Engineer: The target is a DUF5659 domain-containing protein from Geobacteraceae, possibly just one domain of it.

Target sequence: MRTEDIDLAAAIVASTGHQPTLSKTPSRHLQTFTFPDDAPIMAAAARFASGELVISAKHLLSCRSMLYRQMRGAR

Starting binder: NKKKRKLRIGKRYLLKLFRRAADRSDDPRDAERVDRLADAFKAADSPEEQRRIVDELDTLAATFKDPDSREFAESALRLARAILDVLDEAA

Co-folded model of the target and the binder:
């Protein structure tokens, strides 16, 4: 499962603990977050997209900040 | 009212996915075709019609010439089907 949506990626990390692989398309500025097509990951993504995912807002924002830092820097 | 809000939120995300997939195509006619199907999806009220439109989008995405664009569109449509499953359970 591939997405450029950092909010979706953060929701998957916060709810499942799975970390994405980051990759960059040569013709694009945004990086792509890649997850396995595992059932828990697809379920978390679908629940987020439909407004049914219940998680700590602070945890979600922390995961988003972590992913944003990974996008900007290689450290 | 809660169910209607979930349907609206889920449909809005699906339309965003469709438009992002269309942006990956080098052919402007693909973007227009996706926009027409997205409008039809927005107007669709039945789960069966919604899934038929997703199937049409899947068929269109398979014709994308760029392999990266095709793979991205296919990933988006897999998520779209998962979203429809969640929306159907809520209905």
């Amino acid at each position: 499962m591939r997405t450029e949506d950092i909010d979706l990626a953060a929701a998957i990390v916060a709810s499942t603990g799975h970390q994405p692989t980051l990759s960059k398309t040569p013709s694009r500025h945004l990086q792509t977050f890649t997850f396995p097509d595992d059932a828990p990951i697809m379920a978390a993504a679908a629940r987020f997209a439909s407004g049914e995912l219940v998680i700590s807002a602070k945890h979600l924002l922390s995961c988003r900040s972590m992913l944003y830092r990974q996008m900007r820097g290689a450290r | 009212n809660k169910k209607k809000r979930k349907l609206r939120i889920g449909k809005r995300y699906l339309l965003k996915l469709f438009r992002r997939a269309a942006d990956r195509s080098d052919d402007p006619r693909d973007a227009e075709r996706v926009d027409r199907l997205a409008d039809a999806f927005k107007a669709a009220d039945s789960p069966e019609e919604q899934r038929r439109i997703v199937d049409e989008l899947d068929t269109l995405a398979a014709t994308f010439k760029d392999p990266d664009s095709r793979e991205f569109a296919e990933s988006a449509l897999r998520l779209a089907r998962a979203i429809l499953d969640v929306l159907d359970e809520a209905a």

Where does the binder sit?

Analyst: Its first and fourth helices cover a site that includes the target's strand around R2, a helical stretch from M42 to S50, and loops bearing the acidic E4, D5, D37 and E52. All structures and outcomes here are computed by prediction, not measured. Each trial changes the best binder so far, which we call the reference.

Engineer: Tell me whether K6R/Y13F leaves the binder binding better or worse than the starting design.

Analyst: Worse, by prediction. Arginine at position 6 keeps lysine's salt bridge to target E52. Phenylalanine still rests on target A49, but lacks the hydroxyl that tyrosine uses to hydrogen-bond to target D5. That lost bond is the likelier cause, though the changes come together.

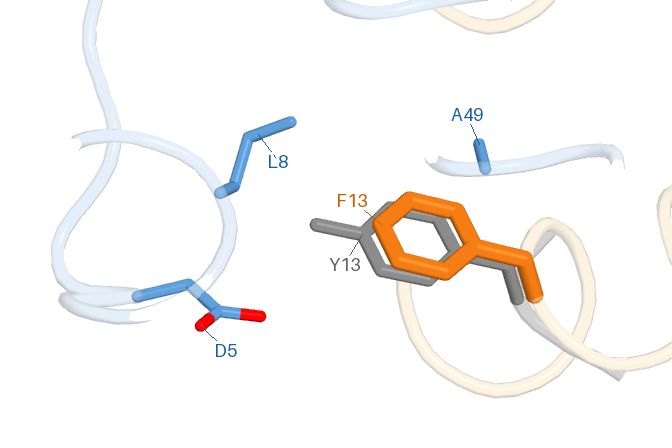
Y13F near target D5, L8 and A49, with the old side chain gray, the new one orange and target residues blue. These views use one predicted model apiece and draw its polar contacts as dashes; the text follows the consensus of the predictions, so the two can differ.

Engineer: Should the S75A variant bind worse than the reference?

Analyst: Yes, it is expected to. Serine, on the fourth helix, hydrogen-bonds to the backbone of target R2. Alanine has no hydroxyl and only grazes that residue, so the binder probably loses an anchor on the strand.

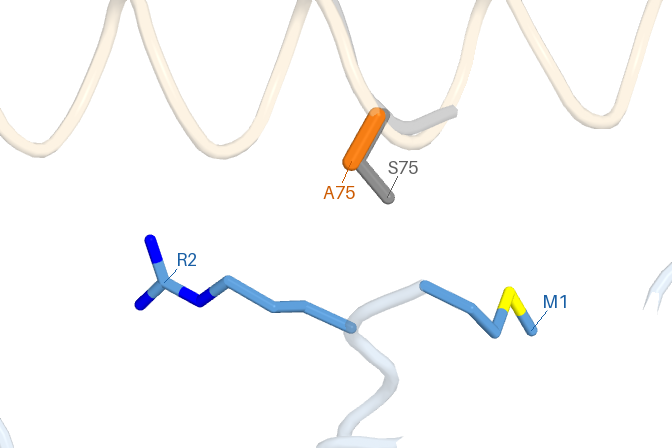
S75A beside target M1 and R2.

Engineer: Does K6V/R78F strengthen binding?

Analyst: No, predicted binding gets much weaker. Valine still touches target E52 but cannot pair with its charge. Phenylalanine gives up the salt bridge to target D37 and hardly reaches D37 or M42. Binder K16 also loses its bridge to target D5. A new bridge from binder K2 to target E52 apparently cannot compensate.

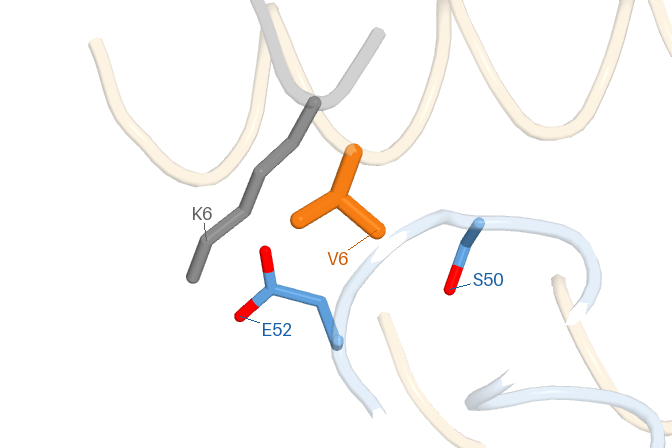
K6V with target S50 and E52.

Engineer: Is binding better or worse with Y13M/L79F?

Analyst: Far worse in the prediction. In the reference, Y13 bonds to target D5 and lies against A49, while L79 sits on target A45. The variant cannot be placed reliably on the target, so there are no new contacts to interpret. A missing hydroxyl or a crowded ring could each contribute.

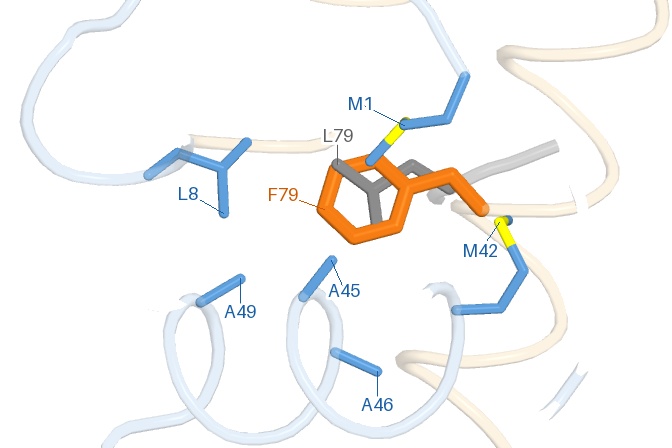
L79F among target M1, L8, M42, A45, A46 and A49.

Engineer: Would you expect S75H to bind worse than the reference?

Analyst: Yes, worse. Histidine leans against target M1 and R2, but does not reproduce serine's backbone hydrogen bond. Being polar is apparently not enough here; the group also needs suitable reach and direction.

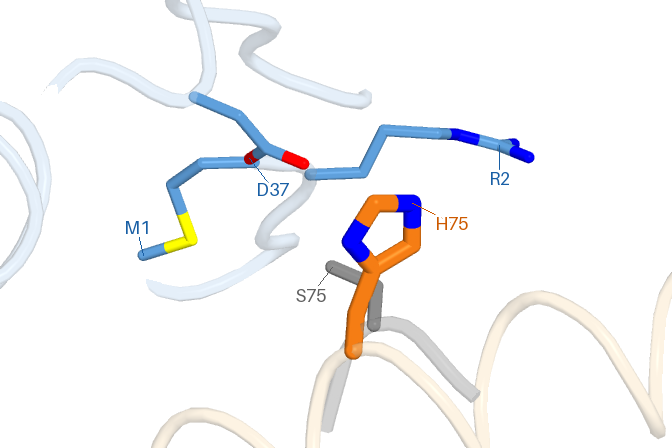
S75H with target M1, R2 and D37.

Engineer: Does I9V/Y13L make the binder hold more tightly?

Analyst: No, modelled binding is much weaker. On the first helix, isoleucine presses on target S50, whereas the shorter valine only brushes A49, S50 and G51. Leucine keeps the contact with target A49 but cannot hydrogen-bond to D5, and binder K16 loses its bridge to that aspartate too. Either change could be responsible, or both.

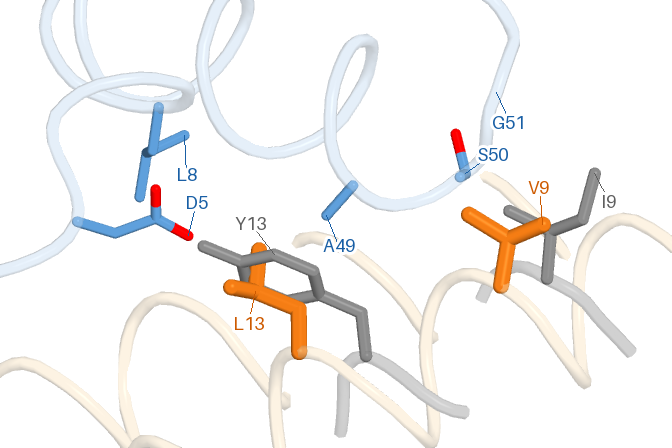
I9V and Y13L near target D5, L8, A49, S50 and G51.

Engineer: Tell me whether E71K binds better or worse than the reference.

Analyst: Worse, as computed. The fourth helix's glutamate lies along target R2 and forms a salt bridge with it. Lysine scarcely touches the arginine, and the reversal probably turns attraction into repulsion.

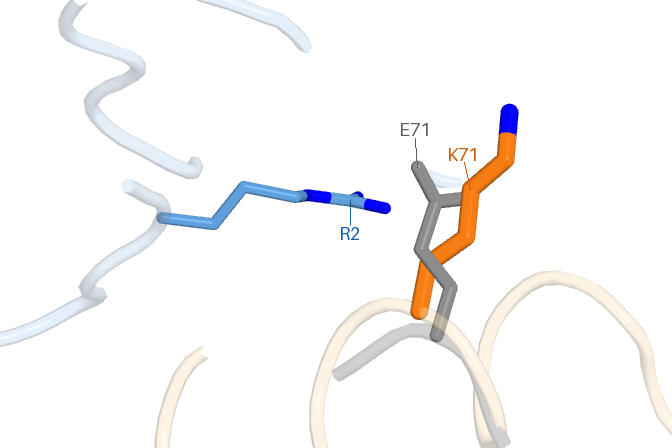
E71K next to target R2.

Engineer: In deciding what to keep, should we expect S75V to bind worse?

Analyst: Yes, worse than the reference is the prediction. Valine contacts target M1, and binder L87 gains a contact with target S50, but the bond to the target's R2 backbone is gone. Nonpolar packing seems a poor substitute for it.

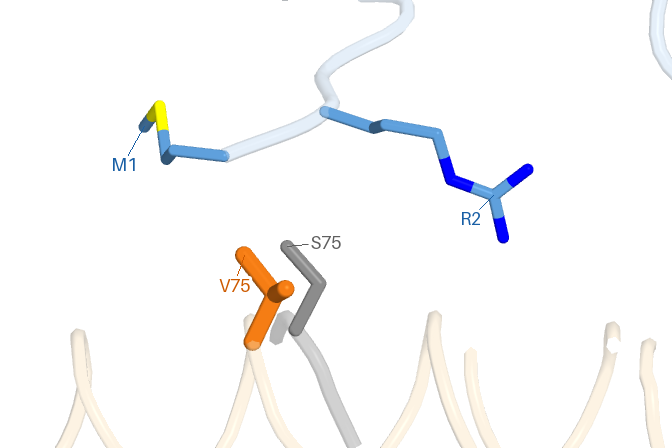
S75V alongside target M1 and R2.

Engineer: Does K2R/D58E strengthen binding?

Analyst: Yes, predicted binding is stronger. Binder position 2 is on the first helix and position 58 on the third, and neither keeps up a contact with the target before or after. Both changes preserve charge. The contacts do not explain the gain, and the pair goes forward into the new reference.

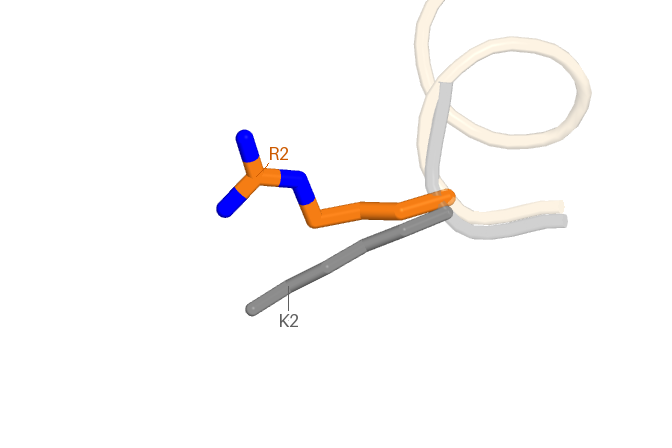
The binder's K2R, with no target residue close enough to draw.

Engineer: Does I9M/V86I leave binding better or worse than that reference?

Analyst: Worse, the prediction says. Methionine shifts position 9's contact from target S50 to G51. Isoleucine at 86, on the fourth helix, keeps target A46 and adds R47. Leaving S50 may outweigh that addition, but the two effects cannot be separated.

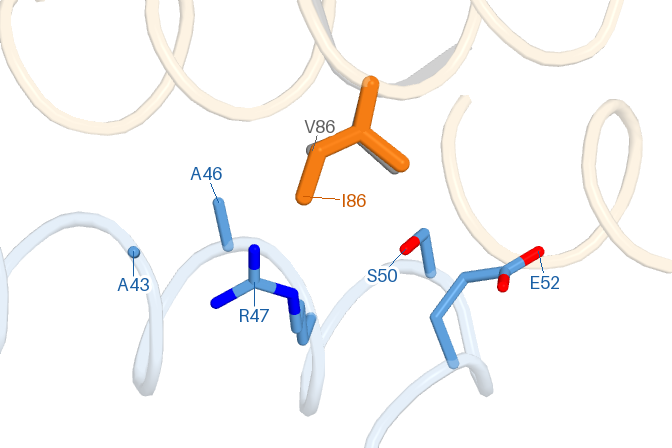
V86I with target A43, A46, R47, S50 and E52.

Engineer: Should F72M bind worse than the reference?

Analyst: Yes, it should by prediction. The phenylalanine ring on the fourth helix lies against target R2 and E4. Methionine keeps R2 and reaches T3 and T32, but leaves E4. A flat, rigid ring may cover these long side chains better than a flexible chain does.

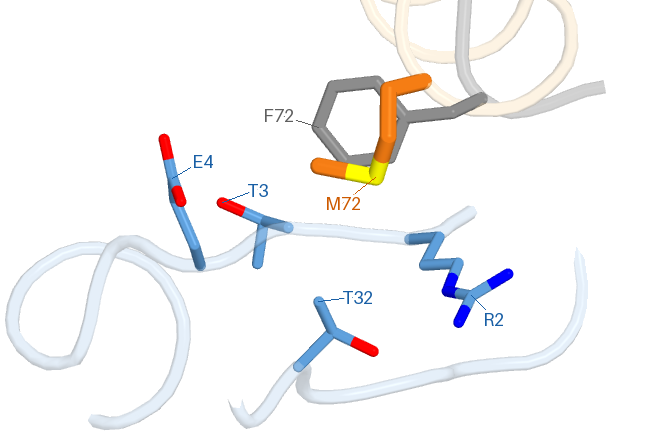
F72M among target R2, T3, E4 and T32.

Engineer: Does A91Q improve binding?

Analyst: Yes, it strengthens modelled binding. This is the binder's last residue, in a loop, and neither alanine nor glutamine has a lasting contact with the target, so the interface offers no explanation. A91Q joins K2R/D58E in the reference.

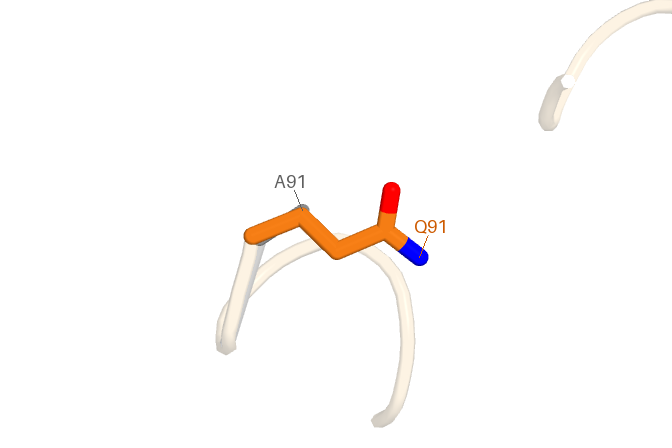
A91Q, with no target residue near enough to show.

Engineer: Tell me whether K6H/G10H binds better or worse.

Analyst: Far worse, according to the prediction. Histidine at 6 touches target E52 and hydrogen-bonds to it, but is mostly uncharged, and the salt bridge disappears. At 10, glycine only skims target A49 and S50, while histidine presses against S50. Binder K16 also loses its bridge to target D5. Lost charge pairing and added bulk that nudges the first helix are both plausible causes.

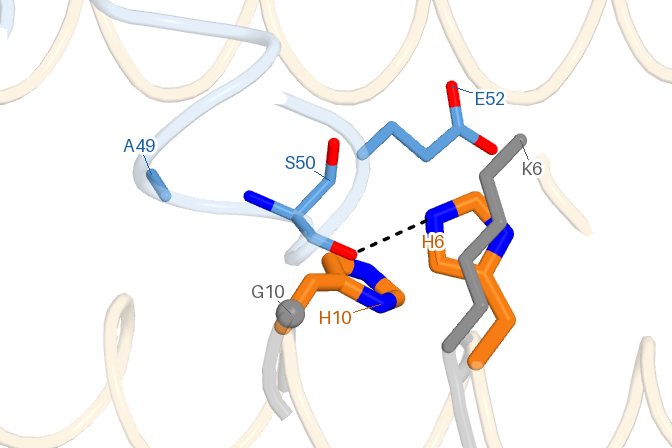
K6H and G10H facing target A49, S50 and E52.

Engineer: Is S75G expected to bind worse than the reference?

Analyst: Yes, much worse. Serine's bond to the target's R2 backbone vanishes, and glycine keeps no stable contact in its place. Glycine also tends to loosen helices, which may add to the cost.

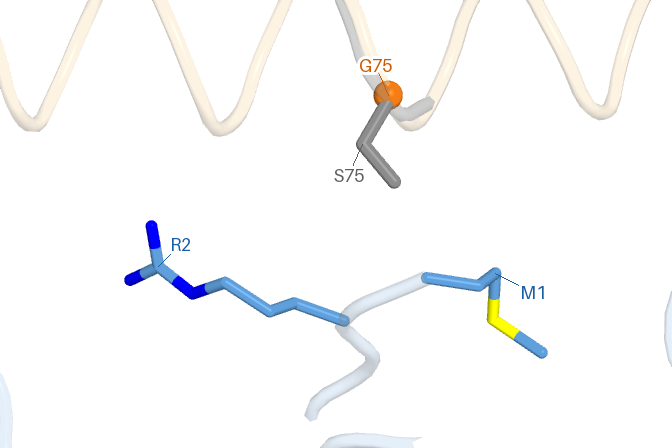
S75G near target M1 and R2.

Engineer: Does F72I strengthen binding?

Analyst: No, computed binding gets weaker. Isoleucine keeps the ring's contacts with target R2 and E4 and adds R28. Elsewhere, binder D66 gains a hydrogen bond to target S27, but binder K16 loses target D5 and binder V86 loses target A46. Since methionine also fares worse, the ring's shape may help seat the whole binder.

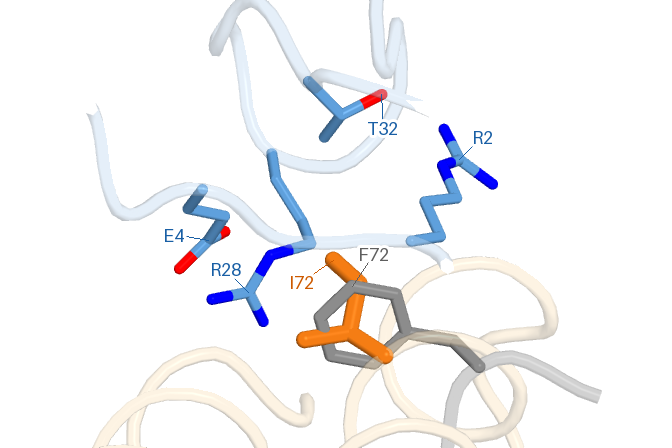
F72I with target R2, E4, R28 and T32.

Engineer: Is I9E better or worse for binding than the reference?

Analyst: Worse, as modelled. Glutamate touches target S50 just as isoleucine does, and binder R5 gains a salt bridge to target E52. The contacts alone do not explain the drop, though partly burying a charge in a spot suited to a nonpolar group could be costly.

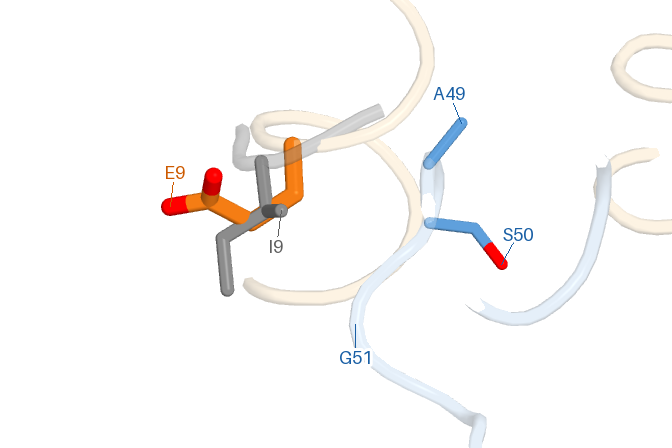
I9E beside target A49, S50 and G51.

Engineer: Should the K6R/V86F variant bind worse than the reference?

Analyst: No, it is predicted to bind better, and both changes are kept. Arginine preserves the contact and salt bridge with target E52. Where valine touches only target A46, phenylalanine spreads across A46, R47, S50 and E52. Binder F72 also gains target T32, and binder A82 gains target M42. The broader coverage is a plausible cause, but neither change is tried alone.

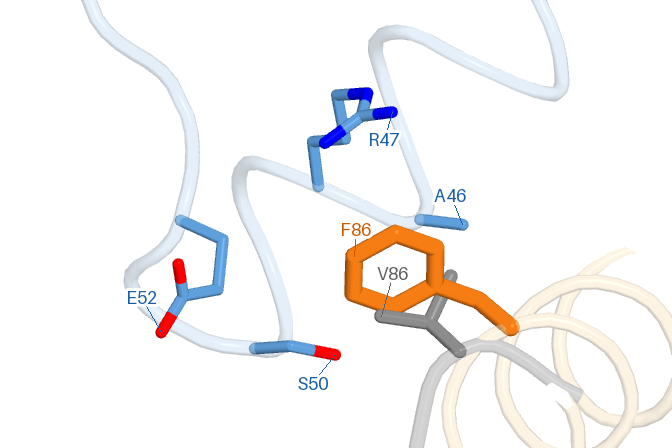
V86F with target A46, R47, S50 and E52.

Engineer: Which design is best overall?

Analyst: The one carrying K2R/K6R/D58E/V86F/A91Q. It is predicted to bind far better than the start, with a confidently modelled interface in which the binder's R2 also forms a salt bridge to target E52.

Final binder: NRKKRRLRIGKRYLLKLFRRAADRSDDPRDAERVDRLADAFKAADSPEEQRRIVDELETLAATFKDPDSREFAESALRLARAILDFLDEAQ

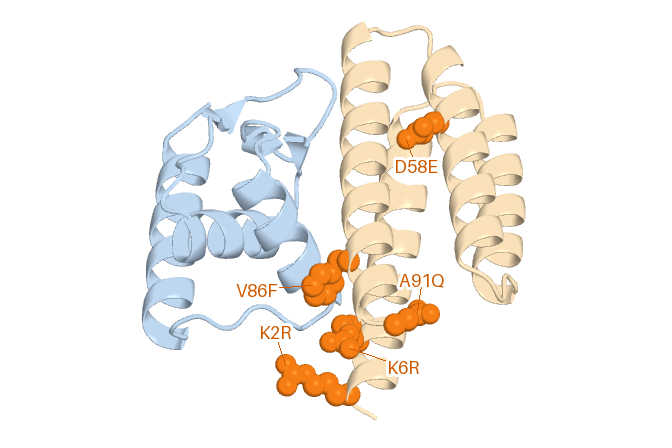
The whole final complex, with the target pale blue, the binder pale orange and side chains that differ from the start as orange spheres.

Engineer: So what does this target want from a binder?

Analyst: Around target R2, the predictions favor serine at binder position 75 to bond to the backbone, an acid at 71 to pair with the charge, and an aromatic ring at 72. Single changes support all three. Binder D68 also pairs with that arginine, but is never varied.

For the target's acids, they favor a positive side chain at binder position 6 facing E52, tyrosine at 13 and lysine at 16 facing D5, and arginine at 78 facing D37. That evidence is less direct, coming from paired changes and accompanying shifts in contacts.

Along the target's helix, they favor nonpolar cover: isoleucine at binder position 9, L79 and I83 left in place, and phenylalanine at 86, at least alongside R6.

They argue against replacing S75, especially with glycine, putting a positive charge at 71 or a negative one at 9, and trading hydrogen bonds or salt bridges for extra packing.